# Binder variants against an isochorismatase family protein

The target was an isochorismatase family protein.

Target sequence: MLEQSRCGLLVVDMQGSLARQILDSDRVIANVRLMIKSAEILEMPVVTLEQYPKGLGPTVDELQQQLFEEPRRKTSFNGIQHEAIEKALLDTDRRQWLVCGIESHIGVYQTTMGLLGAGFEAEVIADGVSARHPIDTQVALEKCRSQGAGITTVEMCLYELMATSLNEHFREILPLIKAHQG

Starting minibinder sequence: GVEEAYEKVERIAREAAREEEAEAEEDNADPGATEAERQRRRANAERRVRDIVAILMRVAVLPAMQQ

Here is the predicted structure of the unmutated complex.
Amino acid sequence: MLEQSRCGLLVVDMQGSLARQILDSDRVIANVRLMIKSAEILEMPVVTLEQYPKGLGPTVDELQQQLFEEPRRKTSFNGIQHEAIEKALLDTDRRQWLVCGIESHIGVYQTTMGLLGAGFEAEVIADGVSARHPIDTQVALEKCRSQGAGITTVEMCLYELMATSLNEHFREILPLIKAHQG
Amino acid sequence: GVEEAYEKVERIAREAAREEEAEAEEDNADPGATEAERQRRRANAERRVRDIVAILMRVAVLPAMQQ
Repeated sequence: MLEQSRCGLLVVDMQGSLARQILDSDRVIANVRLMIKSAEILEMPVVTLEQYPKGLGPTVDELQQQLFEEPRRKTSFNGIQHEAIEKALLDTDRRQWLVCGIESHIGVYQTTMGLLGAGFEAEVIADGVSARHPIDTQVALEKCRSQGAGITTVEMCLYELMATSLNEHFREILPLIKAHQG
Repeated sequence: GVEEAYEKVERIAREAAREEEAEAEEDNADPGATEAERQRRRANAERRVRDIVAILMRVAVLPAMQQ
């Protein structure tokens, strides 16, 4: 079960050209934005990865505007292959990582396998990931689950985190959930 | 078109390969590193270049082919 004090948010490769070409891109970007805002309210670390931004461009403006810390550059699909990134996660003392971003079956999948291989707990946010074809997301989520990752959704994980918190963050997050729905 | 997209990917891939190779060589200059560690770092750098090529082909070339 997710615990606010053990949890962080990992955002994978939500970069302009790629993020605009996946299925339901506007909804996925909005879901990731809600997770970033909620994580920051919950005082959870947010680590944002960028795949070779010289070639793919920066994180989309909708998300960049919400970030307290600059994205971290990687050049591999598996973000954990980079020693500096693994160190950044270890320095948070958070052992549980919520994973969102793109593409479900490439950077998300490989980074999730990297997290599990490094001994972290990982949960993939199913409505915070996407690809160009729905079958790639479907297979990626099943493969992540089969390898020991949890599968969750934005609302599912937020209510789980809020249930393990006894602070006033509820007052700030509930309006965001209501506005996001509609 | 498609040929222009391939040329762009090739130029960017060559730059990325130089950057990753230089980073691996800098890391391997540590006199305390074992030969196994040096080989692992070189292999990891090669994988990173392959990943960059793969994603650039996906982003730049595939859309051009579908038009």

All structures and binding outcomes described here were computed, and none was measured.

## Step 1: V59H

The V59H variant was predicted to bind the target about as strongly as the starting design. In the binder's second helix, V59 rested against target L18 and L56, and histidine kept both contacts. This leucine patch apparently tolerated a more polar side chain without rewarding it, and the edit was not retained.

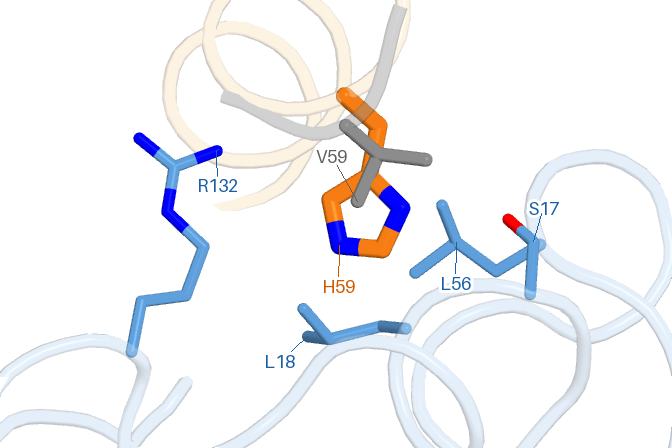
V59H, with the old side chain in gray, the new one in orange, and target residues including L18 and L56 in blue. In every panel, a dashed line is a polar contact in that particular model; the description keeps to bonds found in a majority of the models.

## Step 2: N44H/I55V/L56D

N44H/I55V/L56D, applied to the starting design, yielded a looser predicted binder. Along helix 2, N44 had hydrogen-bonded to target Q81, I55 had lain against target L56 and F77, and the binder's own L56 had covered target G55. The variant could not be placed reliably and was dropped. Shortening one hydrophobic side chain and charging its neighbor may have weakened this nonpolar face.

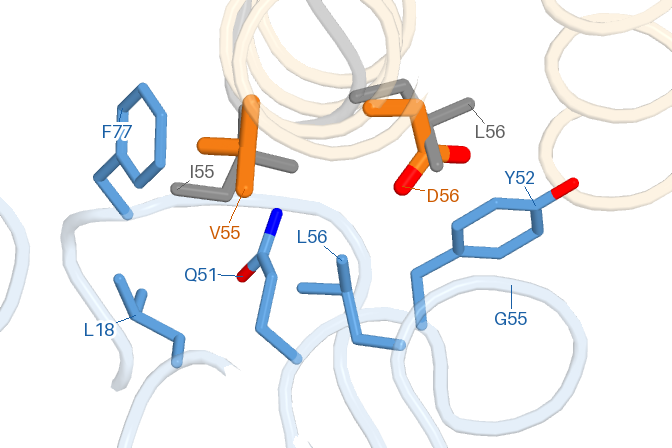
I55V and L56D beside target G55, L56 and F77.

## Step 3: N44L/I52N/V59N

With N44L/I52N/V59N introduced, predicted affinity fell, and the starting design remained the best so far. Leucine could not supply the side-chain hydrogen bonding of N44 near target Q81. Asparagines replaced two hydrophobic residues of helix 2: I52, which had touched target Y52 and T75, and V59, at the leucine patch. Burying these amides may have been costly, but the modelled binding position was too uncertain to tell.

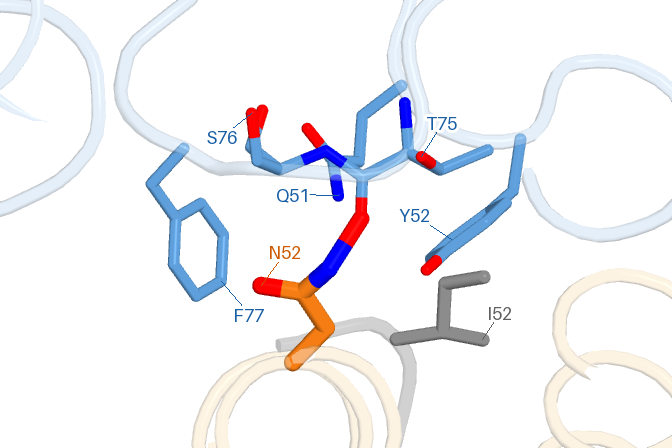
I52N near target Q51, Y52 and T75.

## Step 4: I52L

Against the target, the I52L variant performed far better in the predictions than the starting design and became the best design so far. Leucine met target Y52 and T75, just as isoleucine had. Elsewhere, binder E19 gained contact with target Y52, R48 gained a hydrogen bond to target Q81 while N44 lost one, and D27 approached the like-charged target E83. Binder E19 and E20 lost their salt bridges to target R73.

These contacts did not readily explain so large a gain. Leucine branches farther from the backbone and generally favors helices more, so it may have seated helix 2 better.

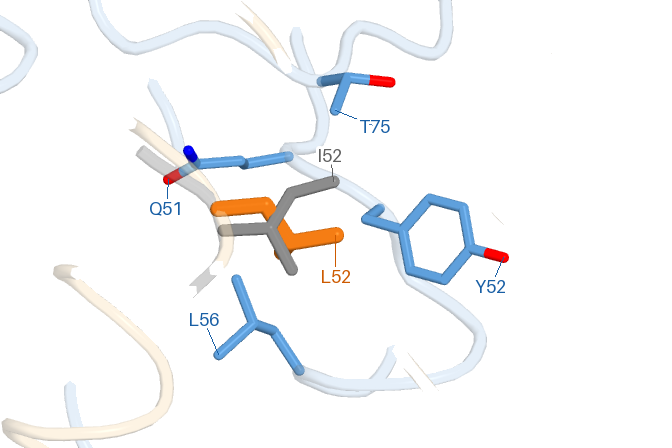
I52L among target Q51, Y52, L56 and T75.

## Step 5: I55F

With I55F included, the binder was expected to fall far short of the best design so far. The phenylalanine in helix 2 kept the contacts with target L56 and F77 and also reached target L18 and Q51. The added contacts brought no net benefit, possibly because a rigid aromatic ring crowded the site. The edit was discarded.

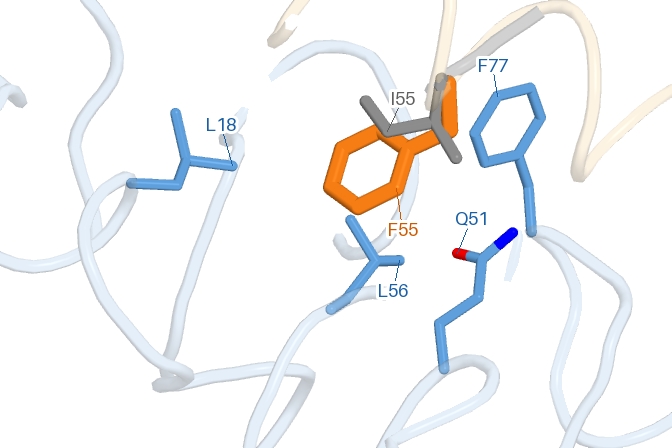
I55F surrounded by target L18, Q51, L56 and F77.

## Step 6: E15Y/V49G/D51V

The E15Y/V49G/D51V variant was predicted to bind far less strongly than the best design so far and was set aside. E15 in helix 1 had formed a salt bridge with target K54, while V49 in helix 2 had only grazed target T75. Binder D51 had lain against the target loop at S76 and F77, hydrogen-bonding to the F77 backbone. A valine side chain cannot make that bond, which may have contributed, although no dependable model of the complex emerged.

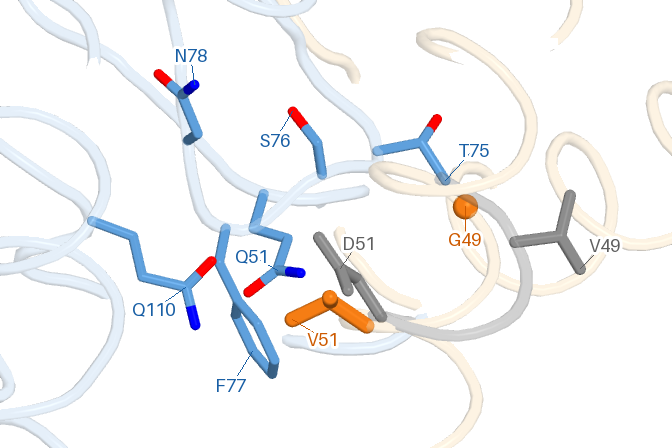
D51V and V49G, overlaid on the earlier design's pose, near target T75, S76 and F77.

## Step 7: E20T/N44E/R48T

Applying E20T/N44E/R48T yielded a far looser predicted binder than the best design so far, and the edits were dropped. E20 in helix 1 had hydrogen-bonded to target T75. In helix 2, N44 and R48 had bonded to target Q81, with R48 also touching target T75, S76 and H82. The variant's placement was unresolved, so the loss could not be traced to any one edit.

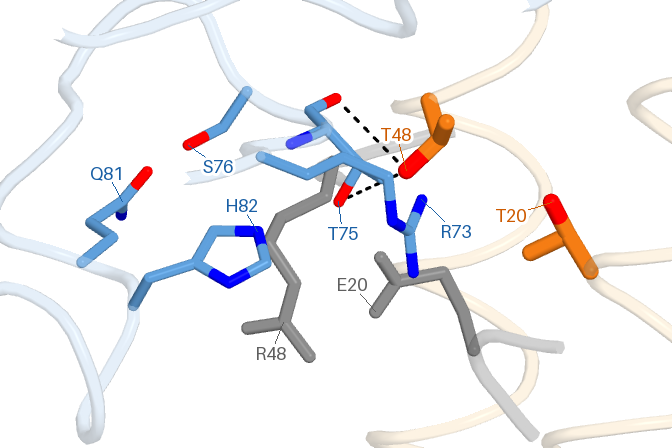
R48T and E20T near target T75, Q81 and H82.

## Step 8: R47Q/R48G/I55K

With R47Q/R48G/I55K introduced into helix 2, computed affinity rose above that of the best design so far, and all three edits joined I52L. Q47 made fuller contact with target Q81 than arginine had. G48 gave up its predecessor's broad contacts but hydrogen-bonded to target T75 through its backbone. K55 retained target L56 and F77 and added Q51.

In helix 1, E19 and E20 regained salt bridges to target R73, and E23 bonded to target H82. Removing the bulky R48 may have let the target loop settle closer, though that edit was not tested alone.

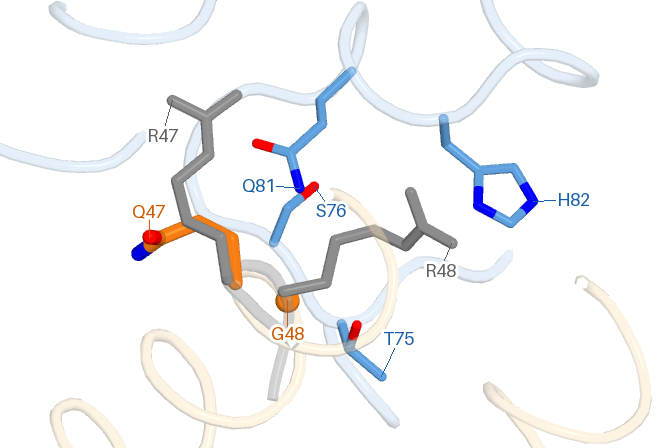
R48G and R47Q beside target T75, S76, Q81 and H82.

## Step 9: E15T/E20Y/R41K

The E15T/E20Y/R41K variant performed far worse in the predictions than the best design so far and was not kept. In helix 1, T15 lost the salt bridge to target K54. Y20 touched target Y52 and T75 but lacked glutamate's bonds to R73 and T75, and binder E19 also lost its bridge to R73. K41 in helix 2 preserved the charge pair with target E83. Weaker pairing with the target's basic residues plausibly outweighed gains elsewhere, including a bridge from binder K55 to target D13.

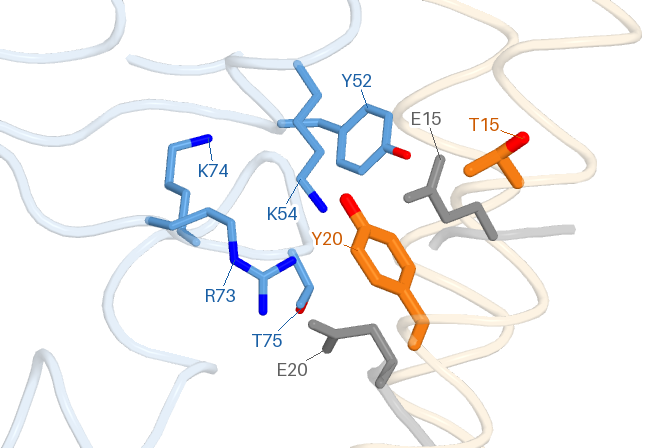
E20Y and E15T near target Y52, K54, R73 and T75.

## Step 10: D27H/K55R/A60Y

With D27H/K55R/A60Y included, predicted binding closely tracked that of the best design so far, which stayed unchanged. H27 in helix 1 removed a negative charge near target E83. In helix 2, R55 kept lysine's contacts, reached target L18 and hydrogen-bonded to target Q51. Y60 bonded to the backbone of target G55, where alanine had made no consistent contact. The contacts did not explain why these changes brought no gain.

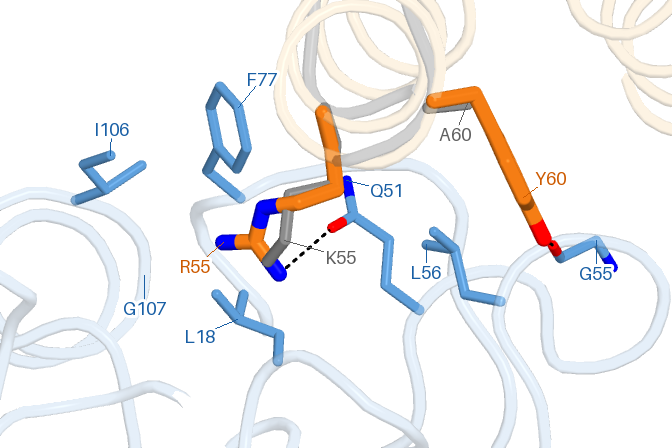
K55R and A60Y near target L18, Q51, G55 and F77.

## Step 11: E15G/E19G/E20K

The E15G/E19G/E20K variant was computed to bind far less strongly than the best design so far and was discarded. Together, these helix 1 glutamates had paired with target K54 and R73 and hydrogen-bonded to target Y52 and T75. No reliable arrangement was found without them. Losing charge complementarity was a likely cause, and the glycines may also have destabilized the helix.

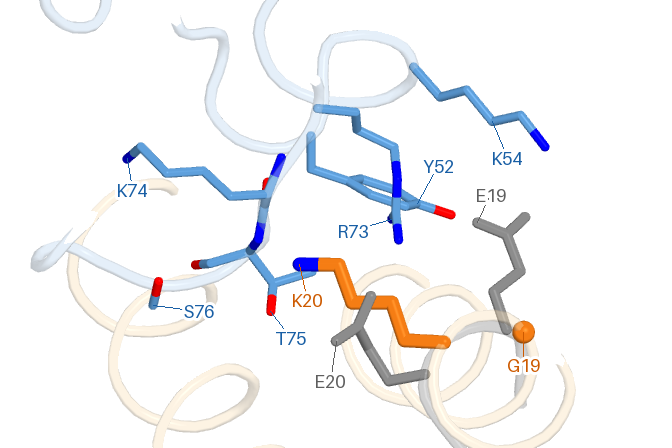
E19G and E20K, overlaid on the earlier design's pose, near target Y52, K54 and R73.

## Step 12: A16M/E19Q/D51P

A16M/E19Q/D51P, applied to the best design so far, yielded a far looser predicted binder and was not retained. In helix 1, A16 had sat against target Y52, and E19 had bridged to target K54 and R73. D51 had held the target backbone at F77. The new binding position was uncertain, but methionine could have crowded Y52, glutamine lacked the charge, and proline could have distorted helix 2.

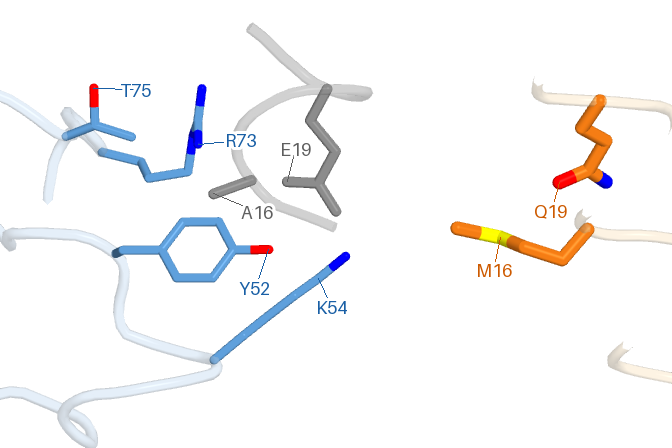
A16M and E19Q, overlaid on the earlier design's pose, beside target Y52, K54 and R73.

## Step 13: N44R

With N44R introduced, predicted affinity held about steady, and the best design so far kept N44. Arginine preserved this helix 2 position's contact and backbone hydrogen bond with target Q81 and added a salt bridge to target E83. Binder R41 meanwhile lost its close packing against E83, suggesting that one interaction was traded for another.

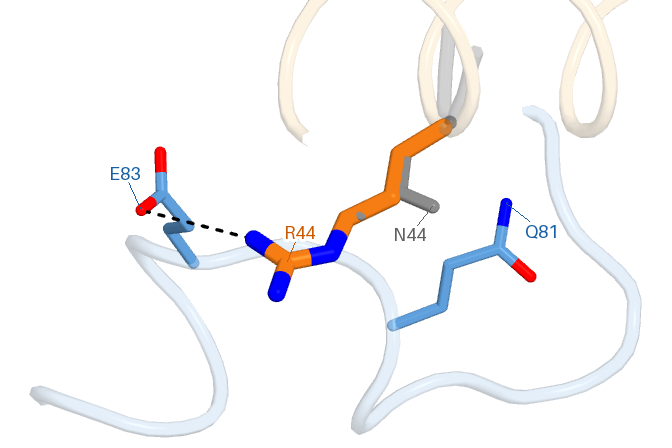
N44R beside target Q81 and E83.

## Step 14: E20M/D27L/K55T

Against the target, the E20M/D27L/K55T variant was predicted to perform better than the best design so far, and its edits were carried forward. In helix 1, M20 lay against target R73 and T75 without glutamate's polar bonds, and L27 removed the like charge near target E83. T55 in helix 2 lost target F77, kept target L56 and hydrogen-bonded to target Q51.

Binder L52 and R58 gained contact with target Q51 and R132, respectively, while E23, Q47 and A54 lost interactions. Reduced repulsion and a compact polar residue at position 55 may have helped, but neither effect was isolated.

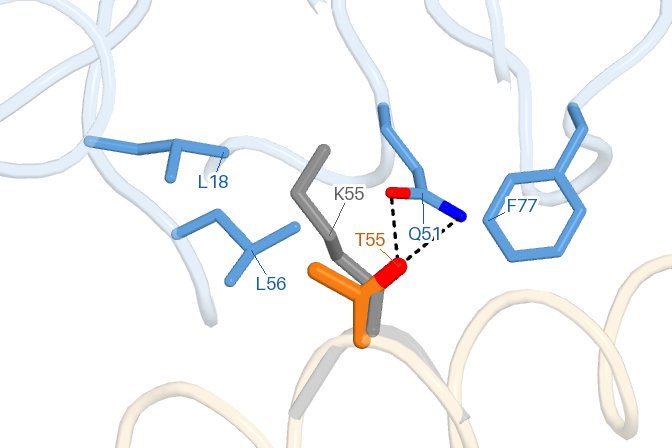
K55T among target L18, Q51, L56 and F77.

## Step 15: Q47R/D51K/L52F

With Q47R/D51K/L52F included, the binder was expected to underperform the best design so far by a wide margin, and the edits were dropped. In helix 2, Q47 had only brushed target Q81, whereas D51 had bonded to the target backbone at F77 and L52 had nestled among target Q51, Y52, L56 and T75. The variant could not be positioned with confidence. Lysine cannot replace aspartate as a hydrogen-bond acceptor, and phenylalanine may have overfilled the leucine's site.

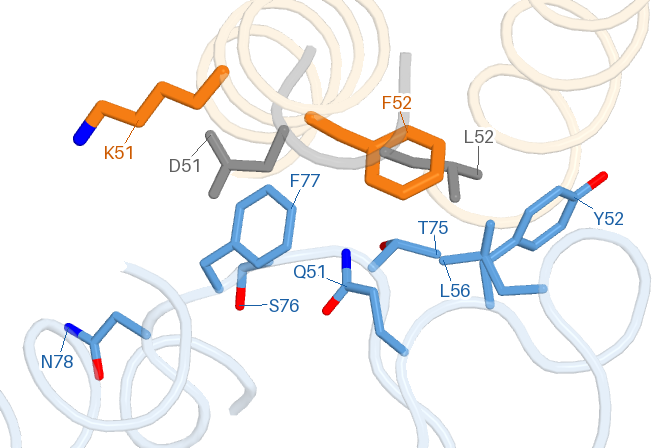
L52F and D51K near target Q51, Y52, T75 and F77.

## Final design and target preferences

The best design overall came from step 14. It carried E20M/D27L/R47Q/R48G/I52L/I55T relative to the start and was predicted to bind far better, with a confidently modelled interface.

Final sequence: GVEEAYEKVERIAREAAREMEAEAEELNADPGATEAERQRRRANAEQGVRDLVATLMRVAVLPAMQQ

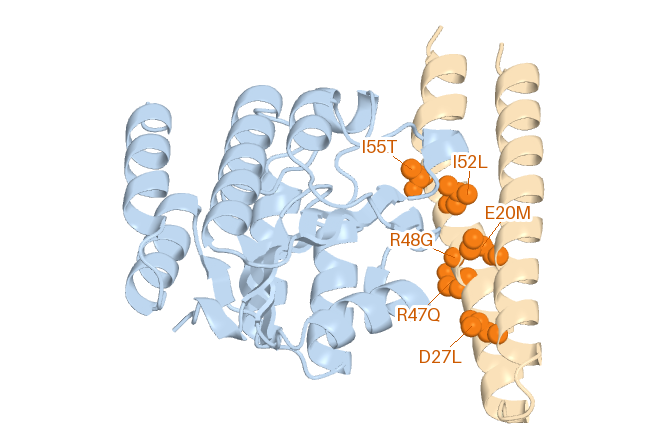
The final complex, with the target in pale blue, the binder in pale orange, and side chains that differ from the start as orange spheres.

The predictions most clearly favored leucine at binder position 52, against target Y52 and T75, the only gain traced to a single edit. They also favored keeping D51 at the target's F77 backbone, a small A16 against target Y52, and acidic E15 and E19 facing target K54 and R73, although this evidence came from combined edits. Glycine at 48, methionine at 20, leucine at 27, and lysine or threonine at 55 belonged to favored combinations. Binder R41 and R58 supplied positive charges opposite target E83 and E103.

The predictions disfavored phenylalanine at 55, along with combinations that replaced D51, removed E15 or E19, or put asparagine or phenylalanine at 52. Variants with extra polar bonds from positions 44 or 60 gained no predicted affinity, suggesting that side-chain fit mattered more than added contacts.